The target is a 3-hydroxyacyl-ACP dehydratase from *Shewanella*, possibly one domain of it.

Target: MTVNKLPRVISAQIQDNTAIVELFVGEDIEYFKGHFDGHPLLPGVVQLDWVLHFFKAHLINDFQFKGCDVIKYQQPILPNMQVTLTMVWKSERSKLEFKYSSASGNHASGKIKVLPHEL

Starting binder: DDKKKRKVILKVFEKIAKKSLGDEYKKYIGAPGLEDEDMSLEEFIRNLIMFLGPENSKELIKFIKKFLQ

Backbone model:
Amino acid sequence: MTVNKLPRVISAQIQDNTAIVELFVGEDIEYFKGHFDGHPLLPGVVQLDWVLHFFKAHLINDFQFKGCDVIKYQQPILPNMQVTLTMVWKSERSKLEFKYSSASGNHASGKIKVLPHEL
Amino acid sequence: DDKKKRKVILKVFEKIAKKSLGDEYKKYIGAPGLEDEDMSLEEFIRNLIMFLGPENSKELIKFIKKFLQ
Repeated sequence: MTVNKLPRVISAQIQDNTAIVELFVGEDIEYFKGHFDGHPLLPGVVQLDWVLHFFKAHLINDFQFKGCDVIKYQQPILPNMQVTLTMVWKSERSKLEFKYSSASGNHASGKIKVLPHEL
Repeated sequence: DDKKKRKVILKVFEKIAKKSLGDEYKKYIGAPGLEDEDMSLEEFIRNLIMFLGPENSKELIKFIKKFLQ
């Protein structure tokens, strides 16, 4: 039923306010199909959507997205890559810090401003 | 100067993002990271292109090449 809009989760380790998620970015993901024949890459907006998805799944399940601070895309995420998504929730500053990395180095990083819907 | 160039490029980016992504684009536009002054003009442009992806950035790249030549 679900269209391939998400990567396959190889593993997830959650410890306090840190989530480390190993992902396989399959070539069959919807964002790679139908529009590119040359050099497909994962759009940055999709990378951010995945951060919010896994943040909701593993750390804070109810929040308001308030924007992004310093976001940098160092190198593209390509089909059939295995990448590590590291997320650190900084509750005192209401910021989610994230990094995508792989054996070839850093792919993207940034800080996302979120407000949990609190008690 | 670079501030004026960034503002023009950002305006074009916002029009393209709205067309490509619909109303969801607004939650990502205006983020300090996309307009960080410590970021070089080249890095700023690369971040916008990477954000949209190769298909949605074709029009933006075409504009930027003309605008900066």

Both the structures and the outcomes here were computed, not measured: each reported effect rests on how favorably a structure prediction model rated the interface.

### Mutant 1: M39F

Per the run, M39F appeared to be neutral for predicted binding. Residue 39 sat in a binder loop, where the methionine came only marginally close to the target's I71. The phenylalanine packed against the target's K72 instead, and the binder's M50 picked up contact with Q75. Swapping one large nonpolar side chain for another at the edge of the site probably changed too little to matter. The parent sequence stayed as it was, with M39.

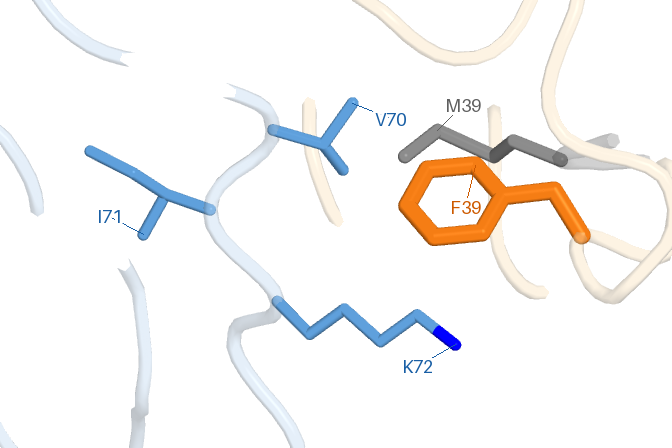
Close-up of M39F, with the old side chain in gray, the new one in orange and the target's V70, I71 and K72 in blue. These views use one predicted model apiece and draw its polar contacts as dashes; the discussion ignores those that don't recur across predictions.

### Mutant 2: R46Y, M50E, P54V

Computed for R46Y, M50E and P54V together: weaker binding to the target. In the parent sequence, R46 on helix 3 used its side chain to hydrogen-bond to the backbone of the target's Y73. One stretch along the same helix, M50 packed on Y73 and P76 while its backbone bonded to that of G44. P54, on helix 4, packed on L41. With all three changes in place, the model gave no pose it could trust, so there are no new contacts to compare. A charged glutamate replacing a nonpolar methionine beside Y73 and P76 is a plausible problem, but nothing here separates the three changes. None was kept.

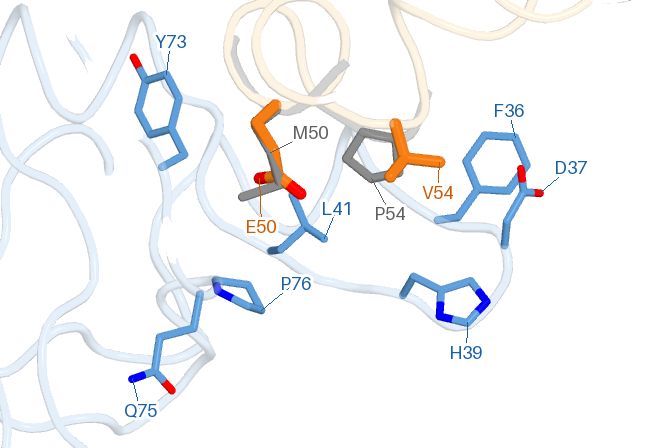
Close-up of M50E and P54V, with the target's F36, D37, H39, L41, Y73, Q75 and P76 drawn.

### Mutant 3: P32M

The binder was changed by P32M. What followed for predicted binding was enhancement. P32 sat in the loop after helix 2 and packed on the target's D69. The new methionine had no steady contact of its own, so any benefit was indirect. Nearby, K27 packed on the target's K66 and its backbone bonded to that of C68, while G30 formed a backbone hydrogen bond with V70. The salt bridge from the binder's E43 to K72 was lost. Perhaps, without proline's rigid ring, the loop could settle closer to the target strand. P32M was carried forward into the parent sequence.

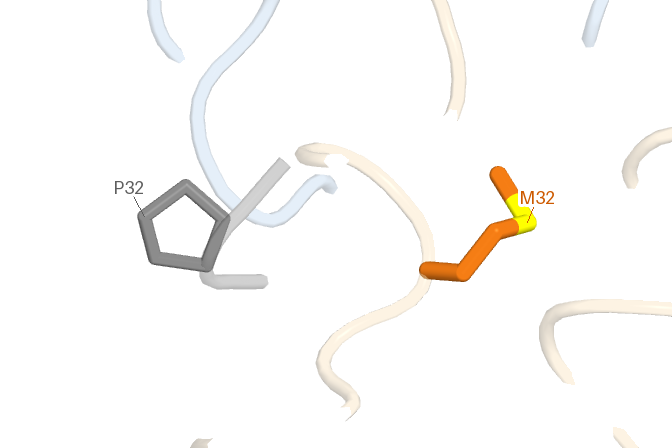
Close-up of P32M, with the old binder laid onto the new pose and no target residue close enough to be drawn.

### Mutant 4: Y25H

If this binder was edited by Y25H, it was predicted to bind the target less strongly. Residue 25 is on helix 2, and neither the tyrosine nor the histidine held steady contact with the target. The differences were in its neighbors: Y28 gained a hydrogen bond to the target's D49, but K27 lost its packing on K66 and its backbone bond with C68, and G30 lost its backbone bond with V70. Those losses fit the weaker prediction, though the contacts don't show how residue 25 caused them. The parent sequence kept Y25.

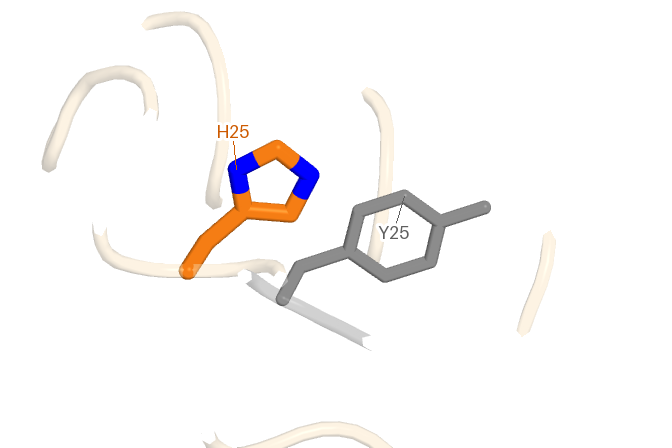
Close-up of Y25H, with no target residue close enough to be drawn.

### Mutant 5: A31M

Tagged A31M, the binder was now predicted to bind the target far less readily. A31 sat in the loop after helix 2, where its small side chain packed on the target's C68 and I71 and its backbone bonded to that of I71. With methionine there, no trustworthy pose came out. The likely reason is size: in that close-fitting pose, a much longer side chain may have had nowhere to go. A31 stayed in the parent sequence.

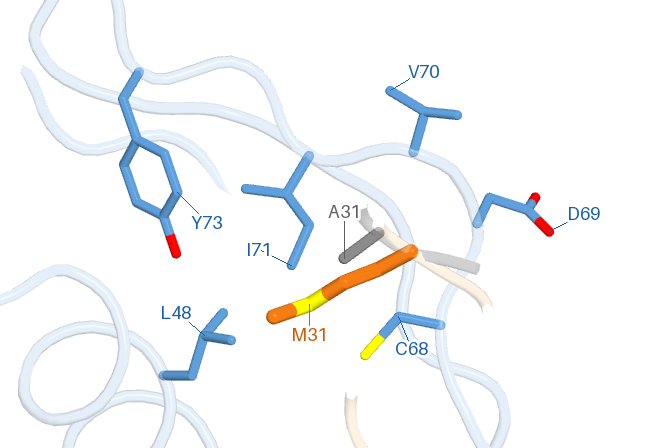
Close-up of A31M, with the target's L48, C68, D69, V70, I71 and Y73 drawn.

### Mutant 6: G22P, G30D, A31K

If the binder took on G22P, G30D and A31K, its engagement with the target would likely be greatly enhanced. The whole pose shifted. Residue 22, in the loop before helix 2, touched nothing before or after. G30 gave up its backbone bond with V70, and D30 made no steady contact. K31 packed on the target's F65 and K66, and its backbone bonded to that of C68 rather than I71.

Elsewhere, the binder's E24 formed a salt bridge with the target's K5, and Y25 now packed on and hydrogen-bonded to the target's Y31. K27 lost its contacts with F65 and K66. The new charge pairing and aromatic contact on helix 2 may account for much of the gain, but the three changes came together and can't be ranked. All three joined the parent sequence.

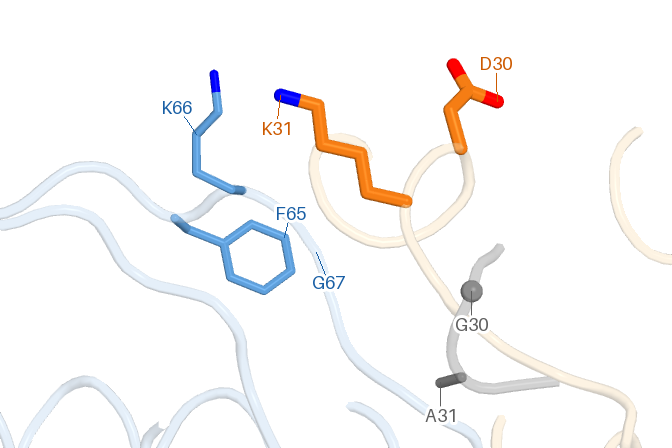
Close-up of G30D and A31K, with the old binder laid onto the new pose and the target's F65, K66 and G67 drawn.

### Mutant 7: Y25H

Per the run, Y25H appeared to boost predicted binding. This was the same change as in mutant 4, now tried in the shifted pose, where residue 25 faced the target. Y25 had packed on the target's Y31, V45, V46 and D49, with a hydrogen bond to Y31. H25 kept all of that packing but hydrogen-bonded to D49 instead, and M50 gained contact with L41. Histidine is polar and can carry positive charge, which plausibly suits an acidic partner. Y25H was carried forward.

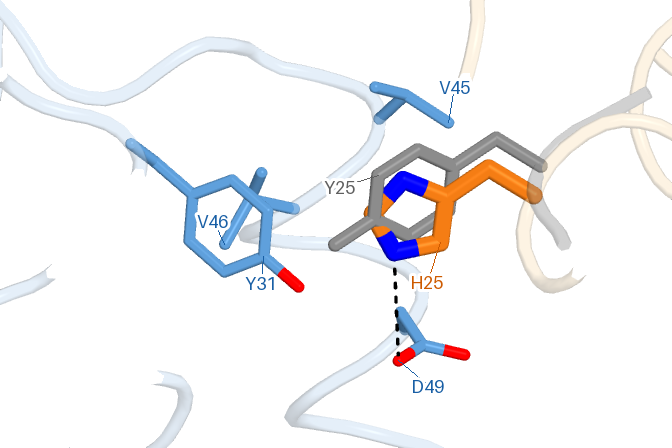
Close-up of Y25H, with the target's Y31, V45, V46 and D49 drawn.

### Mutant 8: K27R, Y28E, L34M

Computed for K27R, Y28E and L34M together: weaker binding to the target. Y28, on helix 2, had packed on the target's V45, L48, D49, L52 and F65 and hydrogen-bonded to D49. E28 kept only F65. K27 had grazed D49 and F65, while R27 reached nothing steadily. In the following loop, L34 and M34 each made slight contact with V70. H25 also lost Y31. Putting a negative charge among nonpolar residues and next to D49 is the likeliest trouble, though the other two changes weren't tested apart. The parent sequence was unchanged.

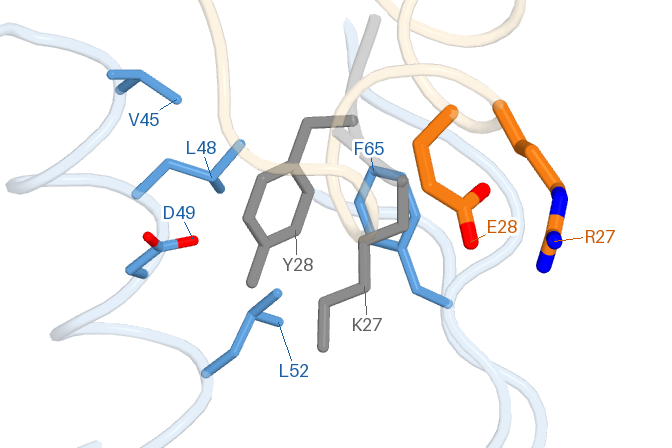
Close-up of K27R and Y28E, with the target's V45, L48, D49, L52 and F65 drawn.

### Mutant 9: M50L

The binder was changed by M50L. What followed for predicted binding was no net effect. M50, on helix 3, packed on the target's L41 and Y73, with a backbone hydrogen bond to G44. L50 kept Y73 and the backbone bond but lost L41. Both side chains are nonpolar, which probably explains why the swap was tolerated. The parent sequence kept M50.

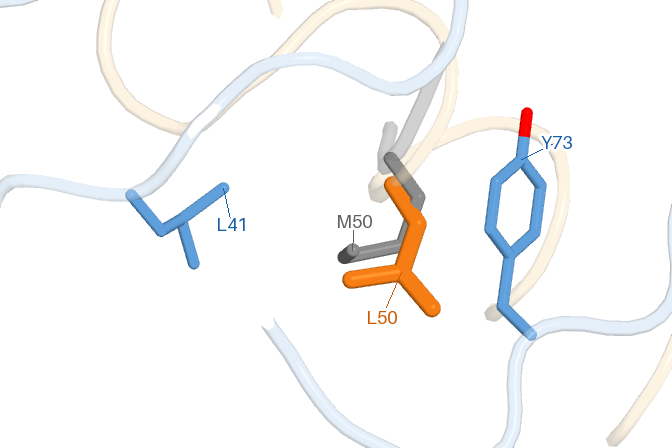
Close-up of M50L, with the target's L41 and Y73 drawn.

### Mutant 10: M32P, M39F, E55K

If this binder was edited by M32P, M39F and E55K, it was predicted to bind the target more strongly. M32 had packed on the target's L48, C68 and I71; P32, the original residue, only skimmed C68 and I71. F39 kept V70 and added K72. On helix 4, E55 had made slight contact with G34 and H35, whereas K55 packed on H35.

The backbone of G33 now bonded with V70 and I71, and K27 packed on F65. K31 lost its packing on F65 and K66, and M50 lost L41. The new backbone bonds may have outweighed those losses, but no single change can claim the result. All three were carried forward.

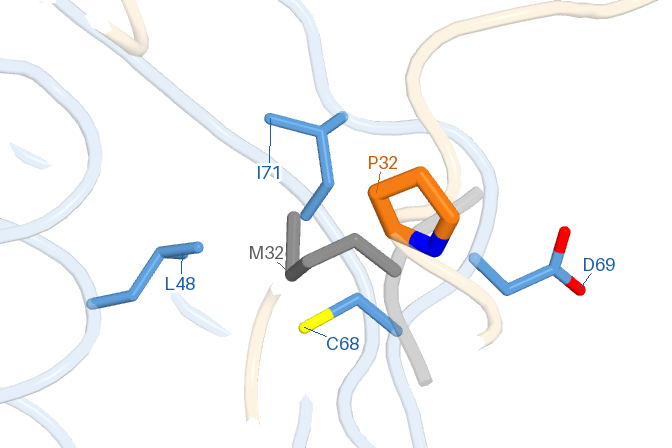
Close-up of M32P, with the target's L48, C68, D69 and I71 drawn.

### Mutant 11: P54F

Tagged P54F, the binder was now predicted to bind the target less readily. P54, on helix 4, packed on the target's L41. F54 packed on F36 instead, and M50 gained Q75. The larger ring was perhaps too bulky to stay against L41. The parent sequence kept P54.

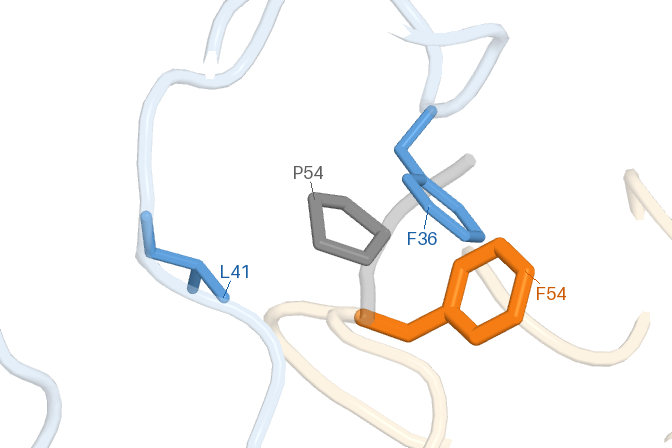
Close-up of P54F, with the target's F36 and L41 drawn.

### Mutant 12: Y28L, F39Q, K55I

If the binder took on Y28L, F39Q and K55I, its engagement with the target would likely be badly impaired. L28 still packed on the target's V45, L48, D49 and F65, but lost L52 and the hydrogen bond to D49, which a leucine side chain can't make. Q39 lost V70 and only brushed K72. I55 packed on G34 and H35. K27, G33 and L34 also lost contacts, with F65, V70 and I71 respectively. The changes can't be separated, and none was kept.

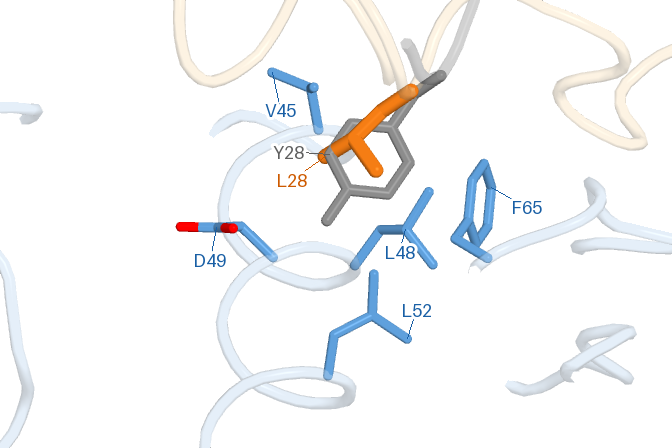
Close-up of Y28L, with the target's V45, L48, D49, L52 and F65 drawn.

### Mutant 13: L34W

Per the run, L34W appeared to compromise predicted binding. L34, in the loop after helix 2, packed on the target's I71 and Y73. W34 kept only I71, and neighboring G33 lost its backbone bonds with V70 and I71. The bulk of tryptophan probably pushed the loop away. L34 stayed in the parent sequence.

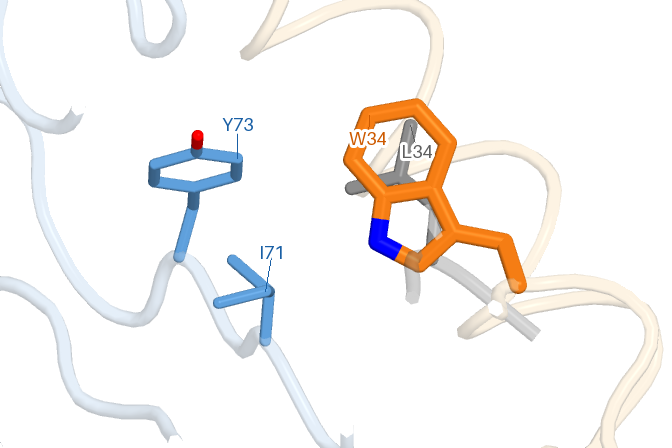
Close-up of L34W, with the target's I71 and Y73 drawn.

### Mutant 14: H25T, P32V, L34N

Computed for H25T, P32V and L34N together: much weaker binding to the target. H25 had packed on the target's Y31, V45 and D49, L34 on I71 and Y73, and P32 had only skimmed C68 and I71. No reliable pose emerged for the mutant. Losing an aromatic ring at 25 and a nonpolar side chain at 34 may both have hurt, but their shares are unknown. The parent sequence was unchanged.

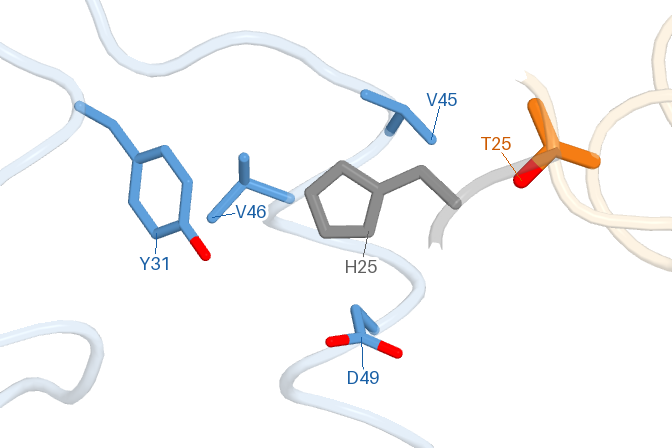
Close-up of H25T, with the variant laid onto the earlier design's pose and the target's Y31, V45, V46 and D49 drawn.

### Mutant 15: Y28P

The binder was changed by Y28P. What followed for predicted binding was severe impairment. P28 packed only on the target's L48 and F65, giving up V45, D49, L52 and the hydrogen bond to D49. N47 lost Y73 and F51 lost L48, while K31 gained G67. Proline is smaller than tyrosine, has no hydroxyl and fits poorly inside a helix, which plausibly explains the size of the drop. Y28 was kept.

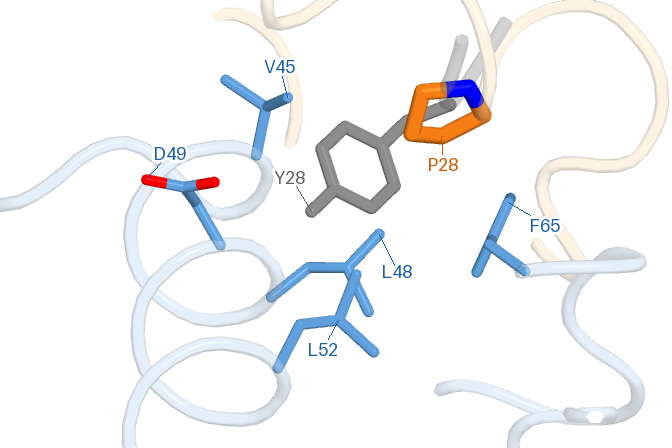
Close-up of Y28P, with the target's V45, L48, D49, L52 and F65 drawn.

### Mutant 16: L21M, D36L, F51Y

If this binder was edited by L21M, D36L and F51Y, it was predicted to bind the target less strongly. M21 packed on the target's V45, just as L21 had. L36 gained packing on V70 and K72. Y51 kept every contact of F51: packing on V45, L48 and Y73, and backbone bonds with G44 and V45. The only losses were F39 from V70 and N47 from Y73. Those contacts don't fully explain the result or single out a change. The parent sequence stayed put.

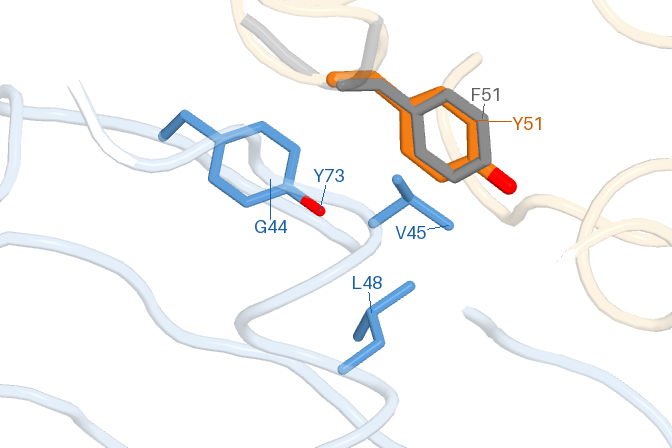
Close-up of F51Y, with the target's G44, V45, L48 and Y73 drawn.

### Mutant 17: E24D

Tagged E24D, the binder was now predicted to bind the target as before. E24, on helix 2, formed a salt bridge with the target's K5. The shorter D24 barely reached it. That suggests this salt bridge added little to the prediction. E24 was kept.

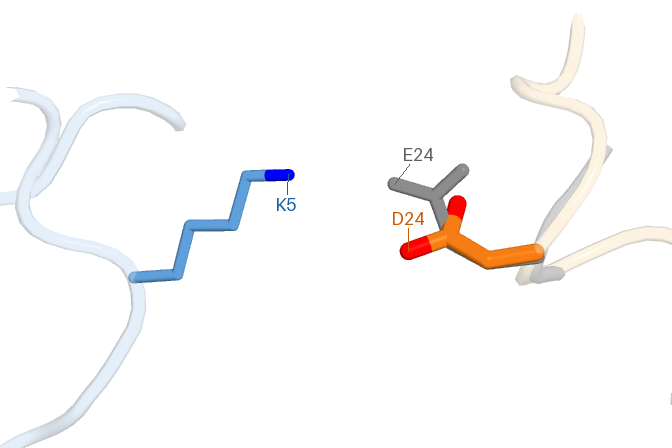
Close-up of E24D, with the target's K5 drawn.

### Where the run ended

The best design was the parent sequence set by mutant 10, predicted to bind far better than the start. It differs from the start by G22P, Y25H, G30D, A31K, M39F and E55K.

Final binder: DDKKKRKVILKVFEKIAKKSLPDEHKKYIDKPGLEDEDFSLEEFIRNLIMFLGPKNSKELIKFIKKFLQ

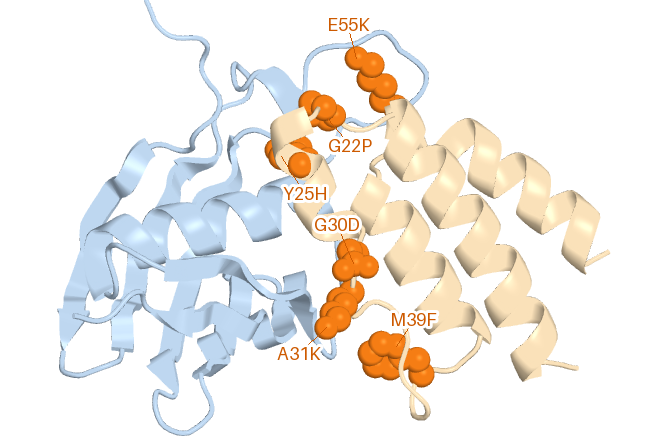
The whole final complex, with the target pale blue, the binder pale orange and the side chains that differ from the start shown as orange spheres.

### What this target wants from a binder

The predictions favor a tyrosine at 28, which packs among the target's V45, L48, L52 and F65 and hydrogen-bonds to D49. Proline there did great damage alone, and glutamate and leucine both appeared in weaker groups. Beside it, position 25 favored histidine near Y31 and D49, but only once the pose had shifted.

In the loop, keep leucine at 34, since tryptophan alone weakened the prediction, and leave G33 free to make backbone bonds with V70 and I71. Position 31 depended on context: methionine failed badly in the early pose, while lysine arrived in a much stronger group.

On helix 3, position 50 wants a nonpolar side chain, either methionine or leucine; glutamate appeared only in a group that lost its pose. F51 packs on V45, L48 and Y73, while R46 and N47 reach the target's backbone with their side chains. On helix 4, favor proline at 54 over phenylalanine. Lysine at 55 by H35 looks promising but was never tested alone, and K58 forms a salt bridge with D37.

Above all, avoid adding bulk in the tight loop or acid beside D49, and retest a failed change after the pose moves.